Reading a nanobody interface on a TIGR00300 family protein

A methionine sits on a helix of this bacterial TIGR00300 family protein, with a phenylalanine and a histidine next to it in the chain. The site around it combines nonpolar helix surfaces, glycine-containing loops and a few charged side chains. Our binder is a nanobody of 116 residues. Every structure and outcome here comes from computation, and none from experiment.

The target sequence, possibly one domain of the protein: MVGHQGVRVVPAQRATSGTDVFQLLNTNISAERPKGVLIREIARELEEARKSSGKILIVAGASVVHTGAAEYLVEMINGGYVDLIISGNALAVYDIENALFGTALGLNLERDGLSESGHENHLRAINVVRAAGGIARAVEAGTLTRGIMHACVKQKVDLLLTGSIRDDGPLPEVVTDSMEAQRLIREKIEDVRLALLMGTMFHSIAVANLLPGNVKTLAVDINPAVVAKLTDQQTFRALGLVTDIEPFMRELTECLKTLRKDAKISR

The starting nanobody: EVQLVESGGGQVETGGSLRLSCQASGSIFGILFVAWFRQRPGKEREFVATIDYRSGSTTYGSSVKGRFTISRDNAKSTVYLQMNSLKPEDTAVYYCYAVTDEDVSWGQGTQVTVSS

Predicted starting complex, target first:
Amino acid sequence: MVGHQGVRVVPAQRATSGTDVFQLLNTNISAERPKGVLIREIARELEEARKSSGKILIVAGASVVHTGAAEYLVEMINGGYVDLIISGNALAVYDIENALFGTALGLNLERDGLSESGHENHLRAINVVRAAGGIARAVEAGTLTRGIMHACVKQKVDLLLTGSIRDDGPLPEVVTDSMEAQRLIREKIEDVRLALLMGTMFHSIAVANLLPGNVKTLAVDINPAVVAKLTDQQTFRALGLVTDIEPFMRELTECLKTLRKDAKISR
Amino acid sequence: EVQLVESGGGQVETGGSLRLSCQASGSIFGILFVAWFRQRPGKEREFVATIDYRSGSTTYGSSVKGRFTISRDNAKSTVYLQMNSLKPEDTAVYYCYAVTDEDVSWGQGTQVTVSS
Repeated sequence: MVGHQGVRVVPAQRATSGTDVFQLLNTNISAERPKGVLIREIARELEEARKSSGKILIVAGASVVHTGAAEYLVEMINGGYVDLIISGNALAVYDIENALFGTALGLNLERDGLSESGHENHLRAINVVRAAGGIARAVEAGTLTRGIMHACVKQKVDLLLTGSIRDDGPLPEVVTDSMEAQRLIREKIEDVRLALLMGTMFHSIAVANLLPGNVKTLAVDINPAVVAKLTDQQTFRALGLVTDIEPFMRELTECLKTLRKDAKISR
Repeated sequence: EVQLVESGGGQVETGGSLRLSCQASGSIFGILFVAWFRQRPGKEREFVATIDYRSGSTTYGSSVKGRFTISRDNAKSTVYLQMNSLKPEDTAVYYCYAVTDEDVSWGQGTQVTVSS
């Protein structure tokens, strides 16, 4: 195994319909290519998938919100680049907390350590959604007006939230039974062509173990040990990219904008 | 949920040493990996070192290998980064990071400044 910077390169499959960037990424060692080139190629794959009948899946961890990349995922949702999001309670609650209260998901160490303010807004976000009767109802009522969860409701992106029993009372939408969660994952991924696994190991492993081998899969995490773990699962052909989530999403969305402009102008 | 608090940062001369500490609290039994990252001025965050909680296996970024050592004290729920032979390019905010069986947690960071 090439150190923790390493990306596990899956050998190219020549049986697909023509050459695609995920085959090129699988045969090319990512440590030797500039990240900007790789991100542009991923953007082209996303644009192709958006135009096709297959689904684009995002498995997103709380790191998307924590790093400040939520706005970029919202841009992707609004642009039609996301058909399904699989995640957990943490992503949803932090996203909703930020939308409702504007608080950072970081720790307030100056006032009182990790005590009152950070945990309080987390619980308040949960309670607001419970009082509304769910995320969709909070959006319909005008209580939740921005963020990833809001964008999913507005754009009718399919959303599956699976929980952990460690959460402090998960949102009503969270599926807490592990067998039911697995059943729902299997059902929802049936037509997925392209999957991005970002910033979560738990949900990413659960999904990756169920994805068919022909699904183009990219694992993105700042920690090379996490990328290595995801690419070492052996039952799927995940290409890994070690990078911080925010600059990855920022550059990706810029590339997608450029591709949309070029498509309108191409003559 | 896991909370992480870094300490041990400060100013040191080139060639000197510092030891950073990251104390974990909360739902610590779900921790799978702890890592250190750093953000140098004007740069993206970069990987420094990680330790696997099950195997004890460690991995280092190429710019720090041989000079930095990550270690763990289970009794204190603390992970250390021993930084030796420090260079001016090691000047950065150093962040502790934990991967758990649910999600990830970041610390607030501690400043390390290496003067010439």

Residues are numbered sequentially along each chain, without an antibody numbering scheme. At the start, the binder's Leu32, Phe33 and Val99 gather around that methionine, the target's Met201, while its framework covers the target's Ile222 to Pro224. Mutations always refer to the binder, and each variant is built on and compared with the current lead, initially the starting design.

Q: What does E102D do in CDR3?

A: It is predicted to weaken binding. The binder's Glu102 lies near the like-charged target Asp167, and aspartate keeps that charge on a shorter arm. The variant cannot be placed reliably on the target, so its contacts offer no explanation.

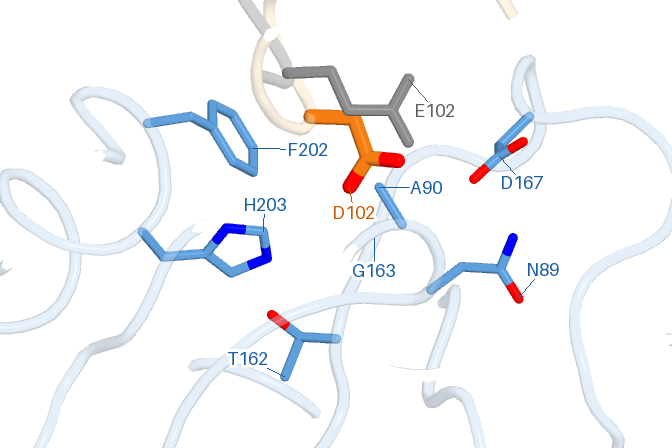
E102D near the target's Asp167 and His203, with the old side chain gray, the new one orange and target residues blue. In every panel, a dashed line is a polar contact in that particular model; some don't hold up in repeat predictions, and the text doesn't count them.

Q: And D103F, one position along?

A: Predicted affinity is lower. The binder's Asp103 hydrogen bonds to the backbone of target Ala62 and rests against Ala62 and Ala90. The variant's pose is uncertain, but a phenyl ring cannot make that bond, which may be the cost.

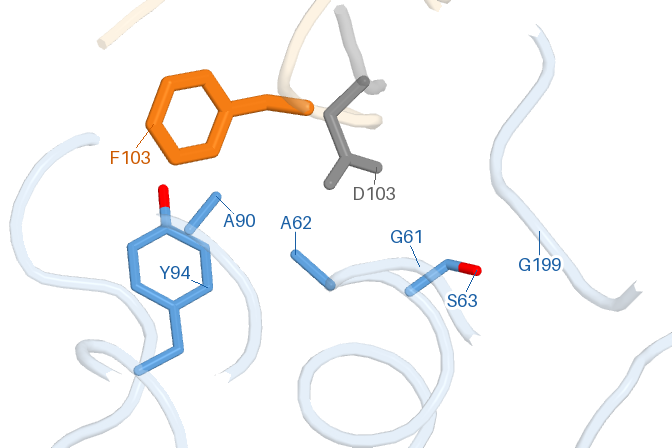
D103F beside the target's Ala62, Ala90 and Tyr94.

Q: How does the pair T59S/Y97P fare?

A: This variant is predicted to bind more weakly. In the binder, Thr59 of CDR2 has no lasting target contact, while Tyr97, at the base of CDR3, hydrogen bonds to target Asp221 and leans on Ile222. Proline might distort the strand, but without a dependable pose or separate tests, neither mutation can be blamed.

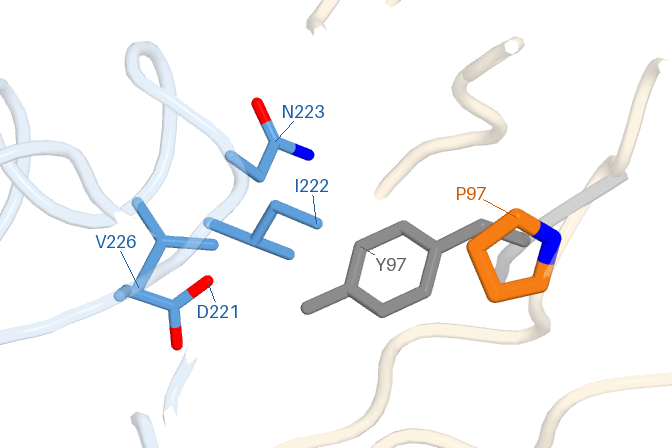
Y97P near the target's Asp221 and Ile222, with the variant laid onto the earlier design's pose.

Q: What about two arginines, Y97R/E102R?

A: The combination is computed to be unfavorable. A positive charge could in principle suit the target's Asp221 and Asp167, but the target's Arg166 is also close to CDR3. No trustworthy pose emerges, and the two effects cannot be separated.

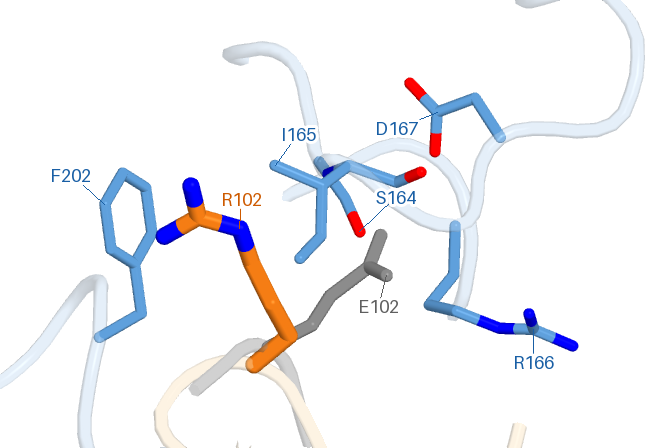
E102R beside the target's Arg166 and Asp167.

Q: What follows from T50V in CDR2?

A: Predicted binding is weaker. The binder's Thr50 only grazes target Asn223 and Ala225. Valine has nearly the same shape but no hydroxyl, so a polar group may be useful here, though the variant's placement is too uncertain to tell.

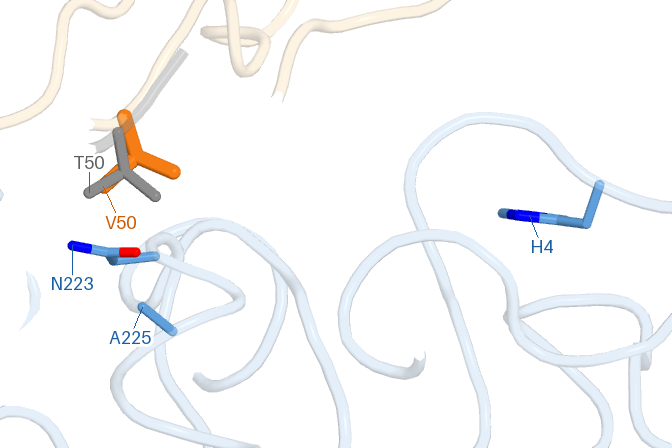
T50V next to the target's Asn223 and Ala225.

Q: How does F33M in CDR1 compare?

A: It is predicted to bind far more tightly, and becomes the current lead. The binder's Phe33 contacts target Met201 and Ala225. Methionine keeps both and also reaches Val226 and Lys229. A flexible nonpolar chain probably follows this helical surface better than a rigid ring.

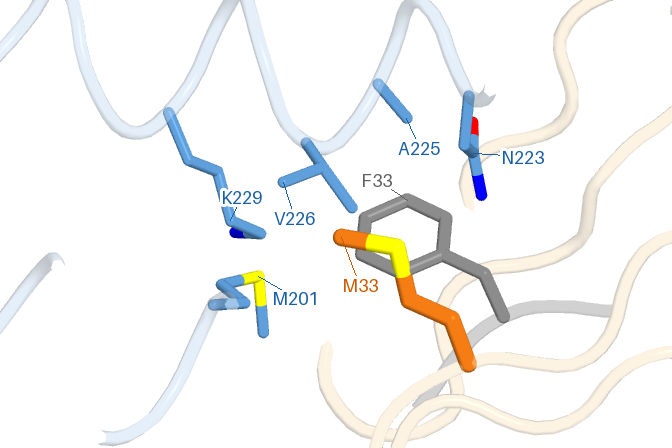
F33M among the target's Met201, Ala225, Val226 and Lys229.

Q: With Met33 in place, what does D52W/D101E do?

A: Predicted affinity is much lower. In the current lead, Asp52 of CDR2 forms a salt bridge with target Lys229, and Asp101 of CDR3 forms one with Arg166 while lying against Phe202. Tryptophan removes the first charge, and glutamate moves the second outward. Either could matter, and the variant has no reliable pose to settle it.

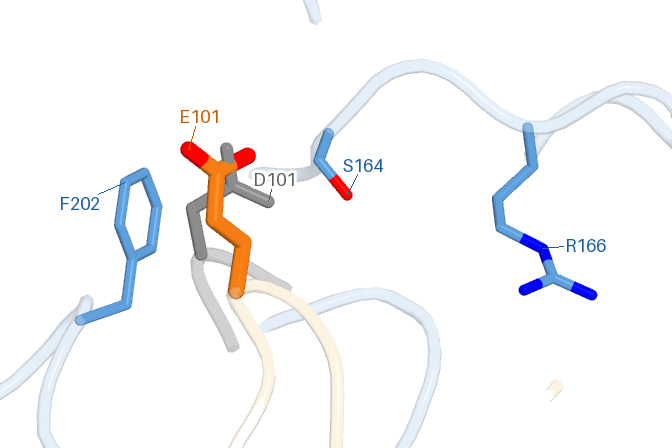
D101E near the target's Ser164, Arg166 and Phe202.

Q: What comes of V104L in CDR3?

A: The mutation is predicted to weaken binding. The binder's Val104 merely brushes target Ser63 and Gly199. Leucine meets Ala90, His122 and Arg166, and its backbone hydrogen bonds to Arg166, but the nanobody now sits differently. New contacts at one residue need not make up for a rearranged interface.

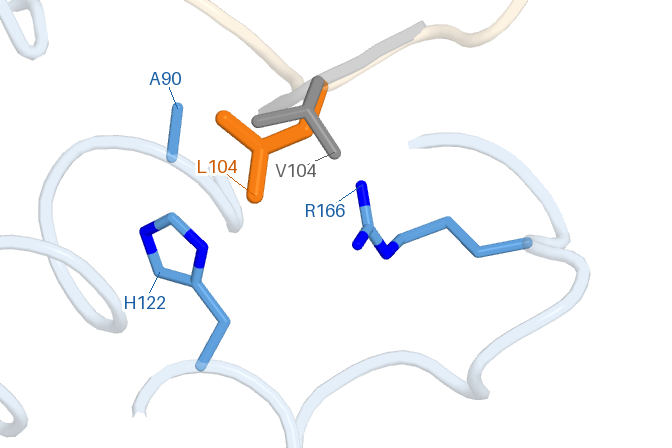
V104L with the target's Ala90, His122 and Arg166, the old binder laid onto the new pose.

Q: What happens with Y97S alone?

A: Predicted binding is stronger, and Ser97 is carried forward. In the current lead, the binder's Tyr97 now only skims target Asp221, Ile222 and Asn223, and serine makes no persistent contact. The contacts do not explain the gain, although removing a bulky, little-used ring may let its neighbors settle.

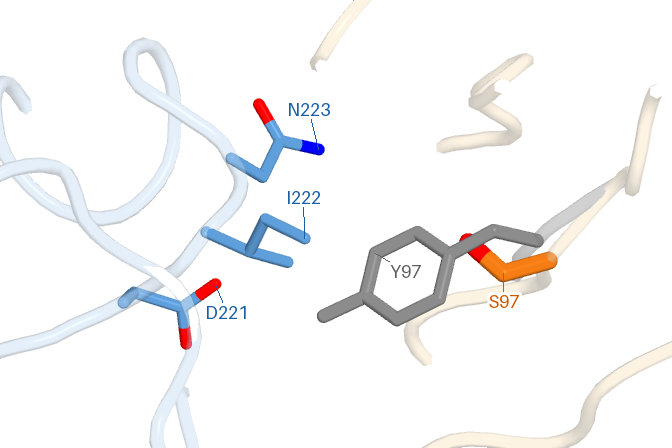
Y97S facing the target's Asp221, Ile222 and Asn223.

Q: What does E102D do in this background?

A: Predicted affinity is about the same, and the current lead stays. Here the binder's Glu102 forms a salt bridge with target Arg166. Aspartate instead nestles against Ala90 and hydrogen bonds to its backbone, apparently an even trade. This mutation was computed to be unfavorable in the starting design, so its effect depends on the rest of the binder.

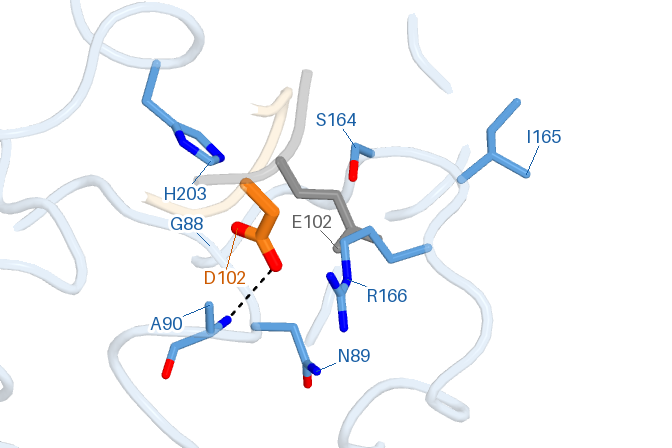
E102D among the target's Asn89, Ala90 and Arg166.

Q: How does L32W/R54S, spanning CDR1 and CDR2, turn out?

A: The variant is predicted to bind more tightly, and both mutations join the current lead. The binder's Leu32 touches only target Met201, whereas tryptophan also covers Ile205 and Lys229. Its Arg54 has no stable contact, and serine lightly touches Lys229. The pose shifts: Met33 leaves target Met201, and the backbone of binder Asp101 gains hydrogen bonds to target Thr200, Met201 and Phe202. The broad ring may help, as may removing a positive charge near Lys229, but neither mutation is tested alone.

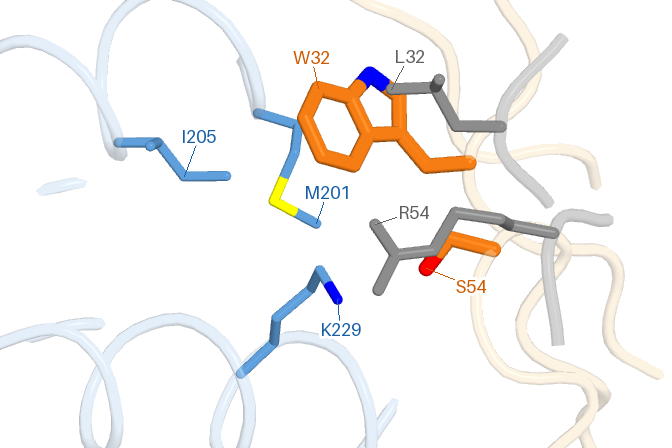
L32W/R54S with the target's Met201, Ile205 and Lys229.

Q: What about a tryptophan in CDR3, E102W?

A: It is computed to be unfavorable. The binder's Glu102 now fits against target Gly88, Ala90 and His203, hydrogen bonds to the backbone of Asn89 and Ala90, and pairs its own backbone with that of Ala62. Tryptophan contacts only Ser164. As the pose shifts, binder Asp101 loses its bonds to Thr200 and Met201, and binder Asp103 loses one to His66. This niche seems to suit a slimmer hydrogen bond acceptor.

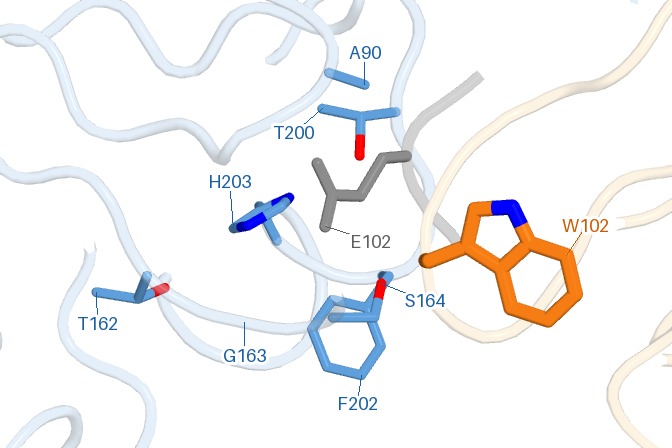
E102W near the target's Ala90, Ser164 and His203.

Q: What is the effect of S54N?

A: Predicted binding is essentially unchanged, and the current lead keeps Ser54. Asparagine gives up serine's faint contact with target Lys229, which suggests that this contact contributes little.

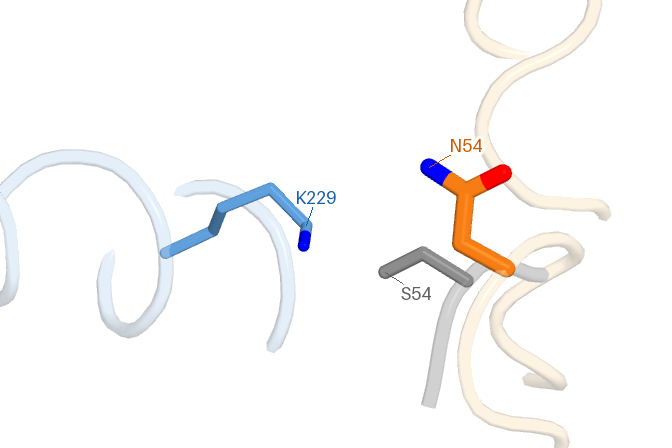
S54N near the target's Lys229.

Q: And the longer amide, S54Q?

A: Predicted affinity again stays about level, so serine remains. Glutamine just reaches target Lys229, as serine does. This edge position appears to accept neutral polar side chains of different lengths.

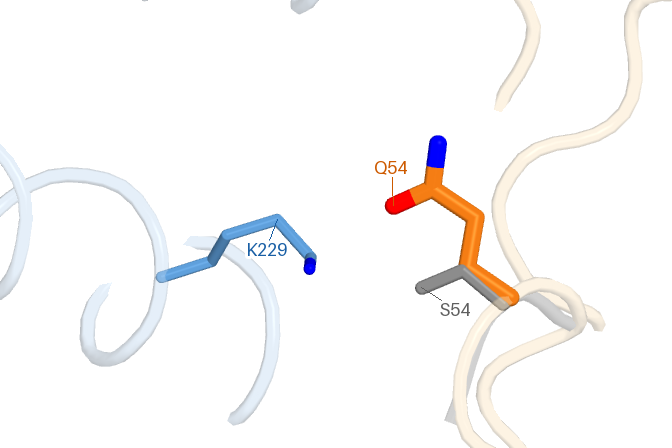
S54Q alongside the target's Lys229.

Q: What does W32E/M33F do in CDR1?

A: It is predicted to bind more weakly. The binder's Glu32 keeps contact with target Met201 and forms a salt bridge with Lys229, but loses tryptophan's reach to Ile205. Its Phe33 retains Ala225 and Val226 and adds Met201. The pose shifts, and binder Asp52 loses its own bridge to Lys229, while Asp101 loses its bonds to Thr200 and Met201. Framework Glu44 gains contact with target Lys35 and Pro247 but approaches the like-charged Glu251. These gains apparently fail to offset the losses, though neither mutation is isolated.

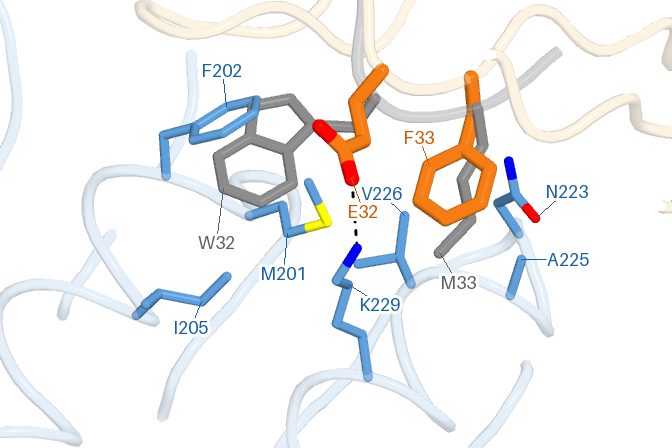
W32E/M33F among the target's Met201, Ile205, Ala225, Val226 and Lys229.

The best design overall therefore carries L32W/F33M/R54S/Y97S. Its predicted binding is far stronger than that of the start, and its interface is modelled with confidence.

The final sequence: EVQLVESGGGQVETGGSLRLSCQASGSIFGIWMVAWFRQRPGKEREFVATIDYSSGSTTYGSSVKGRFTISRDNAKSTVYLQMNSLKPEDTAVYYCSAVTDEDVSWGQGTQVTVSS

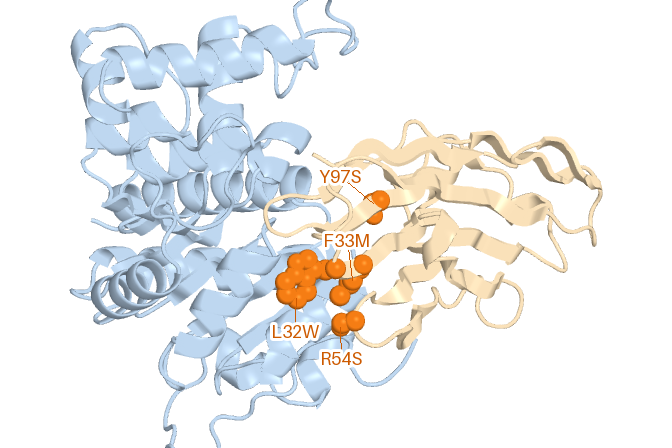
The final complex, with the target pale blue, the binder pale orange and the side chains that differ from the start as orange spheres.

So what does this target want? The predictions favor nonpolar cover for its Met201, Ile205, Ala225 and Val226, supplied by the binder's broad Trp32, flexible Met33 and compact Val99. Framework Phe37 and Phe47 cover target Ile222 to Pro224, although neither is varied here. In CDR2, the favored design has a hydroxyl at position 50 for target Asn223 and an acid at 52 for Lys229. Serine is preferred to tyrosine at 97, and serine, asparagine or glutamine serves at 54.

In CDR3, the predictions favor a close polar fit: the backbone of Asp101 against target Thr200 to Phe202, an acid at 102 by the backbone of Asn89 and Ala90, and Asp103 bonded to His66. They argue against large aromatics at 102 and 103, leucine at 104, valine at 50, and changing Asp52 and Asp101 together as tried here. They also caution against judging a mutation by its own new contacts, since a shifted pose can cost others elsewhere.